Engineer: The target is a dynein light chain from Panagrolaimomorpha: MKALTSPTLSSSSTSSTTINDDSIEPRITIKTVETENQKLLYAQQIIRELILSGKREEKDVAAKLKQSFDKTFGGTWHCIVGTSFGANLTHLENSFLYFYVENFAVMIFKCV

The starting binder is a nanobody: EVQLVESGGGLVQAGGSLRLSCVASGITLSNRSVAWYRQPPGNERDWVATIVGSLTFYADSVKGRFTVSRDNAKNTLYLQMNSLEPEDTATYYCWDLLIDIWGQGTLVTVSS

Backbone model:
């Protein structure tokens, strides 16, 4: 899995051992949201935290997002993180999020 | 090395209020996803409330009665519990998503 990176952020994270700017935010682009807006806001905040903490492996980010959604909202959620993928799936009503963090796609959903 | 320590539990009459505290050491709580859960006697641990960034999220059963907040200067998460009901009786835990750790819990007993 490639780490979640921002072209704008990479030089900042590389250059500073004494200056960490917690206000630097990854660019997020919303693609499709079929759930309550609060879940979208929640997902955005969780992924910002993961990126700022240096957790960058796609598999690990997906695992933490899934863990967080399962623990907070209940049920069994699934999460895909990657730079390029196609997906064809059927999800439960009101249980689908799809957005980008810079060039990484993030898809979170419930099935059955 | 990292610890979350809950306190503030006790016996309270129905309709009363309590404020729980969760003090963190070894990590800084600002901008992290930190949550309250509760475990009623003989039952599973249920989500109560989460704070991440400046946003707060609540389980339906506590919405309007409980308020989660954070004091960054004291590195402390709070749960203000108002209008307590006997069904709120539980051991309350705080949880940090990123490192997936729990505190030891603090018991809240609500008498009728």

Where do they meet?

Analyst: Mainly on the target's helical stretches from Gln38 to Ser53 and Lys64 to Phe73. The nanobody uses all three CDR loops, plus its framework Tyr37 and Trp47. Numbering runs sequentially along each chain, without an antibody scheme. Every structure and verdict here is a prediction, and no affinity is measured.

Engineer: Take Gly53→Pro/Phe57→Asn in the binder's CDR2. Gly53 has no steady contact, while Phe57 rests against the target's Gln38, Leu41 and Tyr42.

Analyst: Computed binding goes down sharply, with no reliable pose. Asparagine may cover that largely hydrophobic patch poorly, or proline may distort the loop.

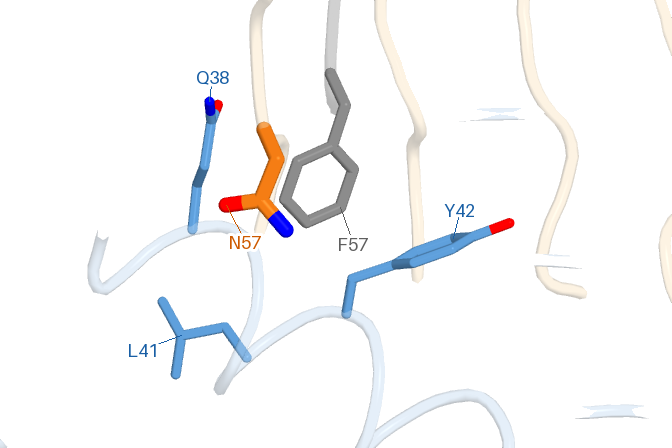
Phe57→Asn beside the target's Gln38, Leu41 and Tyr42, with the old side chain gray, the new one orange and target residues blue. Only one of the repeated predictions is pictured each time, with dashes for its possible hydrogen bonds; the text goes by what most predictions agree on, which may be fewer bonds.

Engineer: What about Phe57→Tyr/Leu98→Gly? In CDR3, Leu98 touches the target's Ser53, and its backbone hydrogen-bonds to the target's Lys64.

Analyst: The pair is predicted to be very damaging, and the binder's placement becomes uncertain. Glycine removes a packing side chain and may loosen the loop, though tyrosine's added hydroxyl could also contribute.

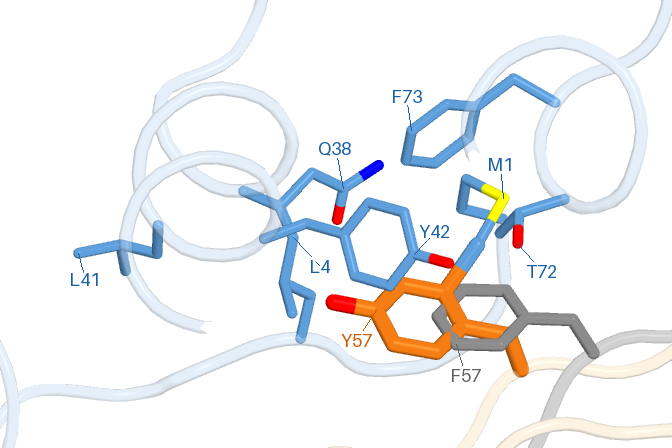
Phe57→Tyr near the target's Gln38, Leu41, Tyr42 and Phe73.

Engineer: And Gly53→Arg/Phe57→Leu, at the same two CDR2 positions as before?

Analyst: Computed binding goes up, making this the parent sequence. Arg53 lies against the target's Arg48 despite their like charges. Leu57 keeps the target's Gln38 and Tyr42, and the binder's Leu55 replaces its Thr50 against that tyrosine. Added reach or better packing could explain the gain.

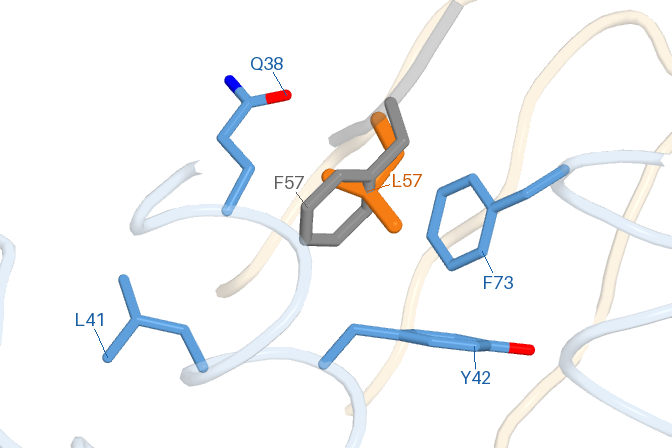
Phe57→Leu with the target's Gln38, Leu41, Tyr42 and Phe73.

Engineer: Next is Ser33→Gly/Asp100→Arg. Ser33 in CDR1 makes a backbone hydrogen bond to the target's Glu49, and Asp100 in CDR3 hydrogen-bonds to the target's Gln67.

Analyst: Computed binding falls steeply, leaving no dependable pose. Arginine brings positive charge near the target's Lys64 and Lys71, a plausible penalty, and glycine may make CDR1 too flexible.

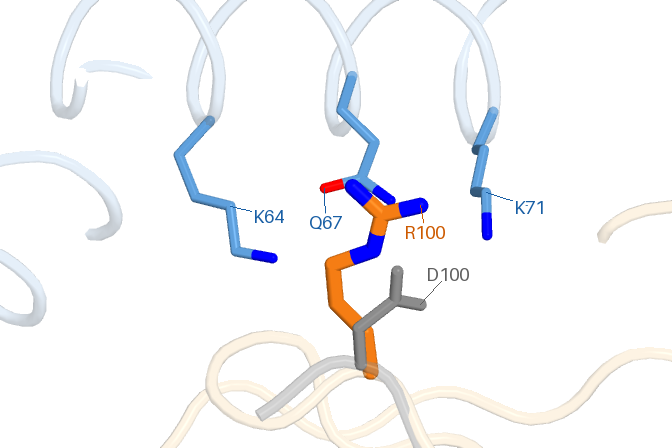
Asp100→Arg overlaid on the parent pose, by the target's Lys64, Gln67 and Lys71.

Engineer: How about Ser33→Asn/Trp95→Met/Leu97→His? Ser33 has that backbone bond. In CDR3, Trp95 leans on the target's Lys71, while Leu97 touches the target's Ile46, Lys64 and Ser68.

Analyst: This mutant is predicted to be strongly advantageous and becomes the parent sequence. Asn33 keeps the backbone bond and adds packing and a hydrogen bond with the target's Tyr42. Met95 and His97 both meet the target's Lys71, and position 97 retains a backbone bond to the target's Lys64. The binder's Tyr37 and Asp100 lose hydrogen bonds, so the new contacts presumably outweigh those, but no single substitution can take the credit.

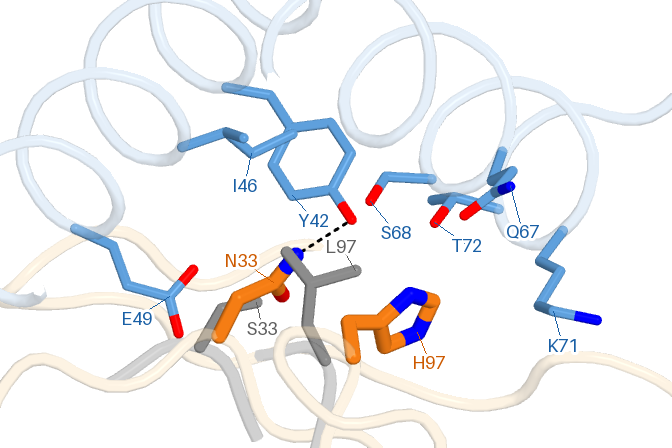
Leu97→His and Ser33→Asn among the target's Tyr42, Glu49, Ser68 and Lys71.

Engineer: Consider Val52→Gln/Leu98→Tyr/Asp100→Glu. Val52 in CDR2 contacts the target's Tyr42 and Gln45, Leu98 now lies against the target's Glu49 and Lys55, and Asp100 forms a salt bridge with the target's Lys64.

Analyst: Computed binding goes down a long way, and no convincing pose emerges. Glutamate preserves the charge, so polar Gln52 or bulky Tyr98 seems the likelier cause.

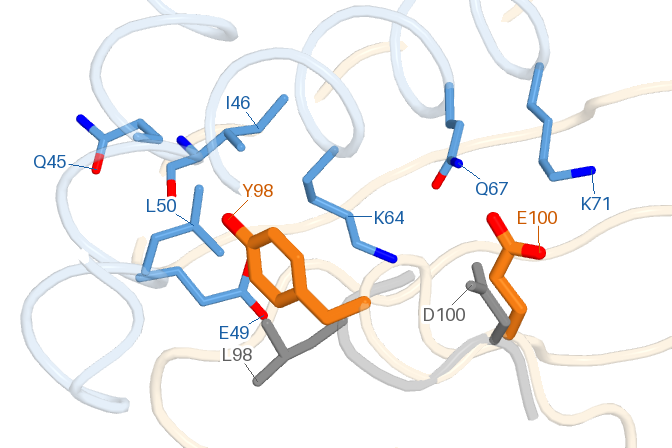
Leu98→Tyr and Asp100→Glu overlaid on the parent pose, near the target's Glu49, Leu50 and Lys64.

Engineer: What of Arg32→Met/Leu55→Ile? Arg32 in CDR1 only grazes the target's Glu49. Leu55 in CDR2 sits against the target's Leu41, Tyr42 and Gln45.

Analyst: These are predicted to be severely damaging, with the pose unresolved. Methionine gives up a positive charge near a glutamate, and isoleucine branches closer to the backbone than leucine, which may spoil the fit.

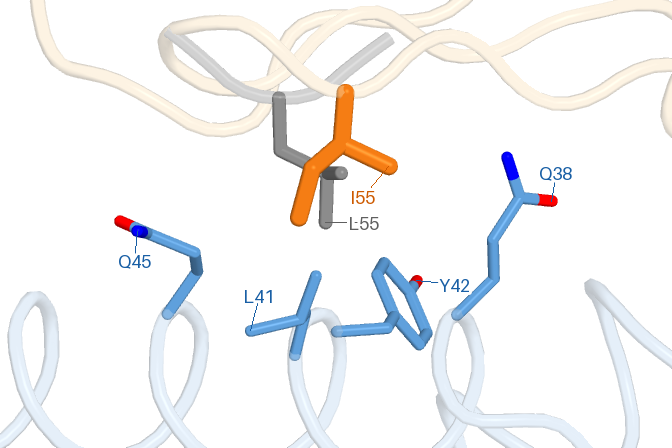
Leu55→Ile beside the target's Leu41, Tyr42 and Gln45.

Engineer: Then Leu29→Ile/Val52→Ile? Leu29 in CDR1 has no lasting contact, and Val52 touches the target's Tyr42 and Gln45.

Analyst: Computed binding rises, and both enter the parent sequence. Ile52 additionally reaches the target's Ile46, and the binder's Thr50 returns to the target's Tyr42. The binder's Asp96 also stops sitting close to the target's like-charged Glu49. The extra carbon at 52 probably fills space, though Ile29, still without steady contact, could act indirectly.

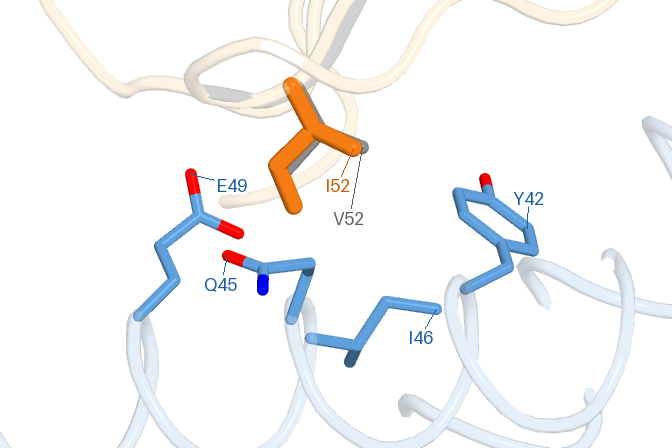
Val52→Ile with the target's Tyr42, Gln45, Ile46 and Glu49.

Engineer: Now Leu57→Ala/Asp100→Asn. Leu57 touches the target's Gln38, Tyr42 and Phe73, and Asp100 pairs with the target's Lys64.

Analyst: There is a large drop in computed binding and no trustworthy pose. Alanine is probably too short for that patch, and neutral asparagine cannot form the salt bridge.

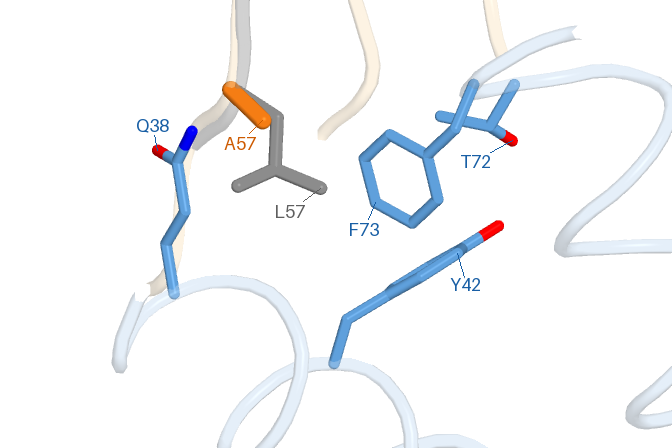
Leu57→Ala overlaid on the parent pose, near the target's Gln38, Tyr42 and Phe73.

Engineer: What happens with Arg53→Phe/Asp100→Glu? Arg53 forms a salt bridge with the target's Glu25 and lies along the target's Gln45 and Arg48. Asp100 still pairs with the target's Lys64.

Analyst: The mutant is predicted to be advantageous and takes over as the parent sequence. Phe53 spreads across the target's Gln45, Arg48, Glu49 and Leu52. Glu100 keeps its salt bridge, and the binder's His97 gains a hydrogen bond to the target's Ser68. Broader packing and relief from the like charge plausibly repay the lost bridge to Glu25, though the longer acid may help too.

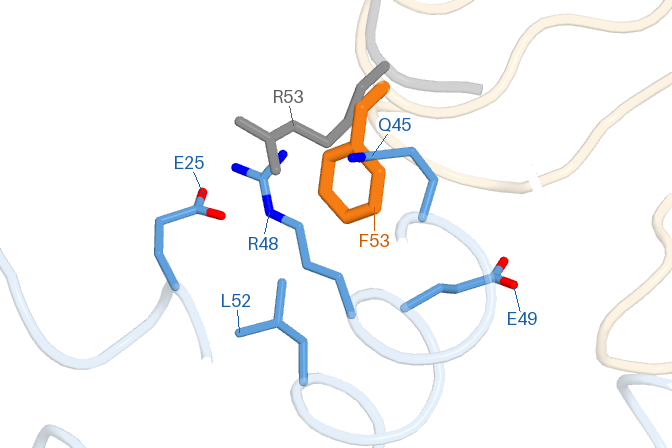
Arg53→Phe with the target's Glu25, Gln45, Arg48, Glu49 and Leu52.

Engineer: And Leu55→Phe/His97→Phe? Leu55 covers the target's Leu41, Tyr42 and Gln45. His97 hydrogen-bonds to the target's Ser68 and rests on the target's Lys71.

Analyst: Computed binding goes down heavily, without a settled pose. Phenylalanine lacks histidine's hydrogen-bonding nitrogens, and a ring may crowd position 55.

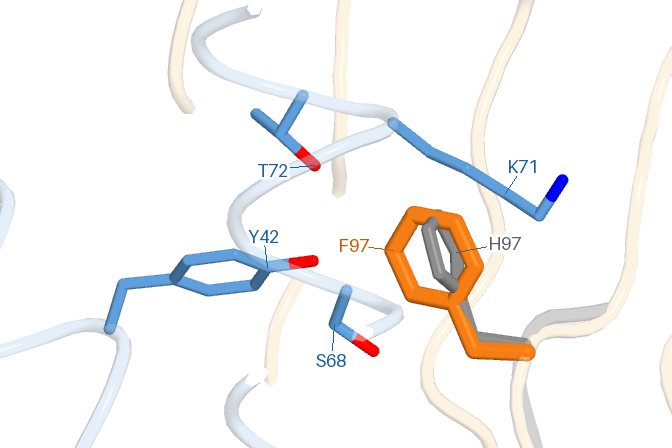
His97→Phe overlaid on the parent pose, by the target's Ser68, Lys71 and Thr72.

Engineer: Take Phe53→Gln/Leu98→Gln/Glu100→Asn. Phe53 spans the target's Gln45 to Leu52, Leu98 meets the target's Glu49 and Lys55, and Glu100 pairs with the target's Lys64.

Analyst: The combination is predicted to be highly damaging, and the pose is unreliable. Two hydrophobic side chains and a charge disappear together, so the cost may be shared.

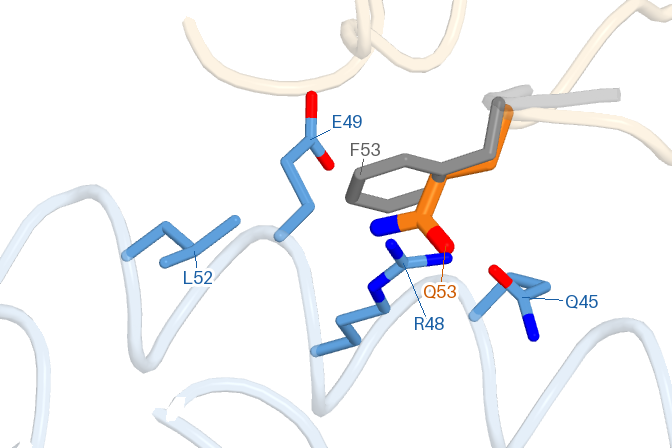
Phe53→Gln overlaid on the parent pose, against the target's Gln45, Arg48, Glu49 and Leu52.

Engineer: How does Leu57→Phe/Glu100→Tyr fare? Leu57 now touches the target's Gln38 and Tyr42, and Glu100 has its salt bridge.

Analyst: Computed binding plunges, and the binder finds no clear position. Phe57 is compatible with the starting pose, which casts suspicion on losing the acid, although the ring may fit less well in this parent sequence.

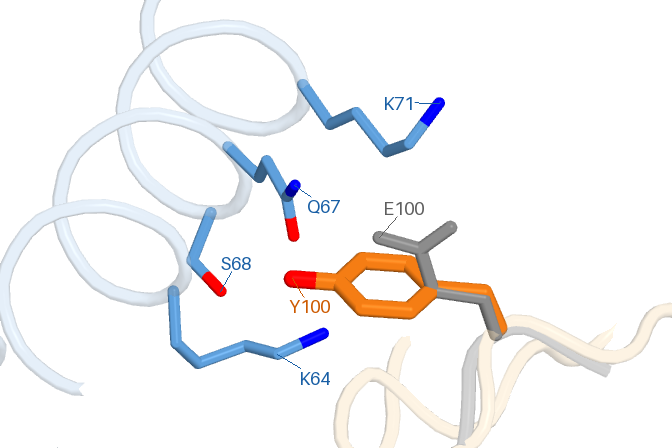
Glu100→Tyr overlaid on the parent pose, near the target's Lys64, Gln67 and Lys71.

Engineer: What about Phe53→Thr/Leu57→Asn? Both original residues pack along the target's helix, around Arg48 and Tyr42 respectively.

Analyst: That is predicted to be very damaging, with no credible pose. Small polar side chains probably leave both patches poorly covered.

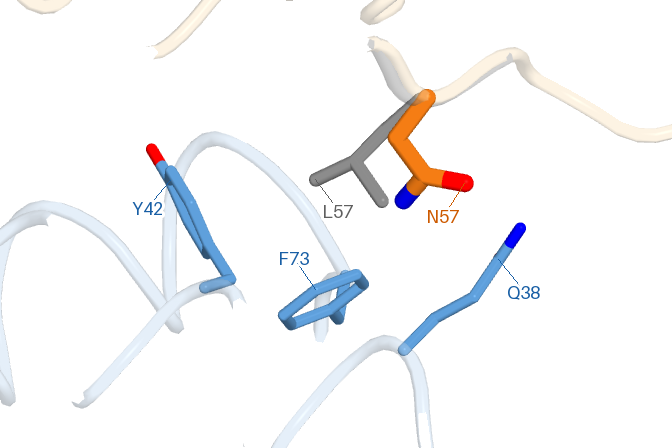
Leu57→Asn overlaid on the parent pose, beside the target's Gln38, Tyr42 and Phe73.

Engineer: And Phe53→Tyr/Leu55→Thr/Leu57→Lys? That alters the same two contacts, plus Leu55 against the target's Leu41, Tyr42 and Gln45.

Analyst: Computed binding goes far down, and the pose is again uncertain. Tyrosine keeps a ring, so the polar and charged replacements for the leucines look more suspect.

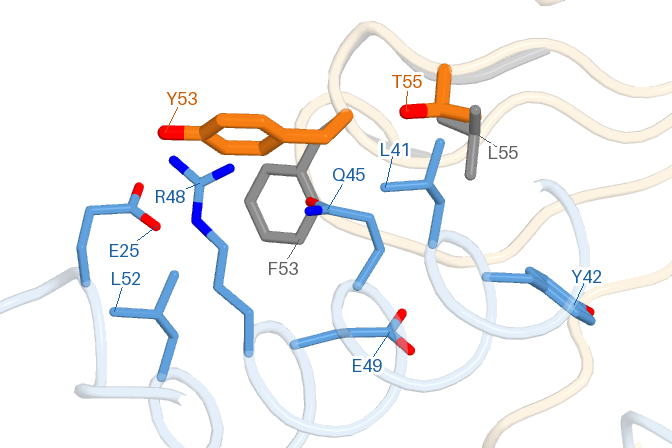
Phe53→Tyr and Leu55→Thr overlaid on the parent pose, along the target's Leu41, Tyr42, Gln45 and Arg48.

Engineer: Consider Arg32→Val/Phe53→Ser. Arg32 now forms a salt bridge with the target's Glu49, which Phe53 also touches.

Analyst: The prediction is badly damaging, with no secure pose. Valine cannot pair with the glutamate and serine offers little surface, so either loss could be responsible.

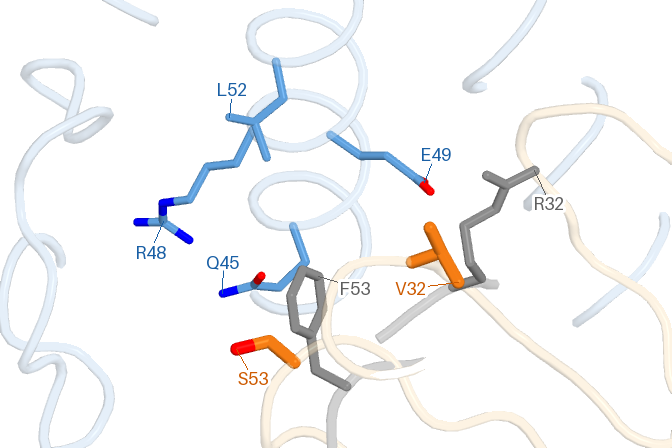
Phe53→Ser and Arg32→Val near the target's Gln45, Arg48, Glu49 and Leu52.

Engineer: What about Phe53→Gln/Leu98→Phe? Phe53 covers the target's Gln45, Arg48, Glu49 and Leu52, while Leu98 touches the target's Glu49 and Lys55.

Analyst: Computed binding goes down sharply, although a pose persists. Gln53 retains only the target's Gln45. Phe98 keeps its backbone bond and lies against the target's Glu49, Leu50 and Ser53. The binder's Thr56 gains a backbone bond to the target's Gln38, but its Arg32 salt bridge and His97 bond to the target's Ser68 vanish. Thinner packing and those lost polar contacts likely explain the decline.

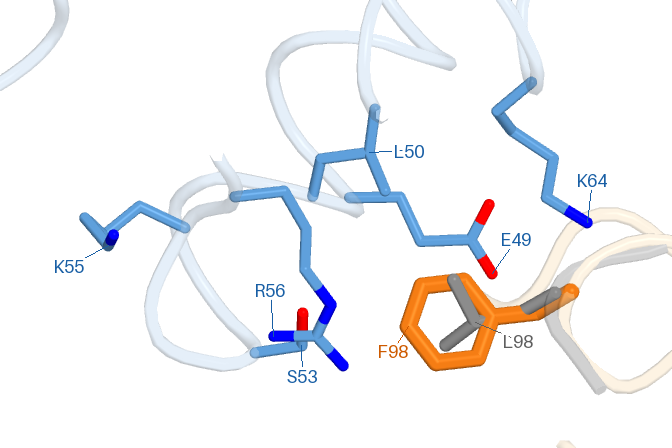
Leu98→Phe among the target's Glu49, Leu50, Ser53, Lys55 and Lys64.

Engineer: Which design comes out best overall?

Analyst: The parent sequence, carrying Leu29→Ile/Ser33→Asn/Val52→Ile/Gly53→Phe/Phe57→Leu/Trp95→Met/Leu97→His/Asp100→Glu. Its computed binding is far above the start, and its interface is confidently predicted: EVQLVESGGGLVQAGGSLRLSCVASGITISNRNVAWYRQPPGNERDWVATIIFSLTLYADSVKGRFTVSRDNAKNTLYLQMNSLEPEDTATYYCMDHLIEIWGQGTLVTVSS

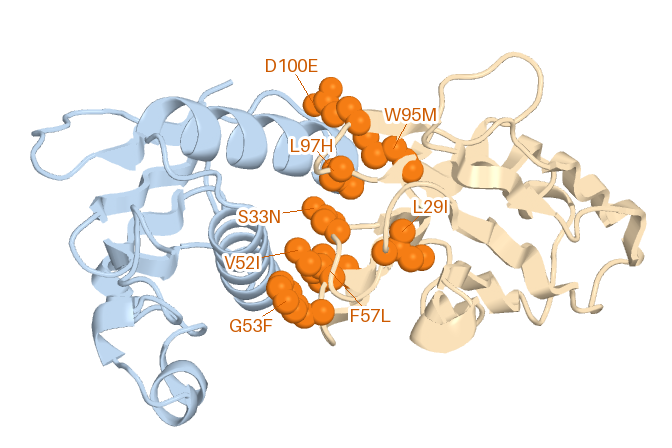
The final complex, with the target pale blue, the binder pale orange and side chains that differ from the start as orange spheres.

Engineer: So what does this target want from a binder?

Analyst: The predictions favor a hydrophobic CDR2, with Ile52, Leu55 and Leu57 around the target's Tyr42, and Phe53 over the target's Arg48 and Leu52. In CDR1, they favor Asn33 hydrogen-bonding to the target's Tyr42 and Arg32 pairing with the target's Glu49.

In CDR3, they favor Met95 and His97 against the target's Lys71, with the histidine also bonding to the target's Ser68. Leu98 supplies packing, and an acid at 100 faces the target's Lys64. The framework's Tyr37 and Trp47 complete the surface against the target's Lys71 and Thr72.

They disfavor small or polar replacements for the CDR2 hydrophobic residues, swapping out Leu55 or Leu98, and removing the charge at 32 or 100. Every mutant combines substitutions, so each individual preference remains an inference.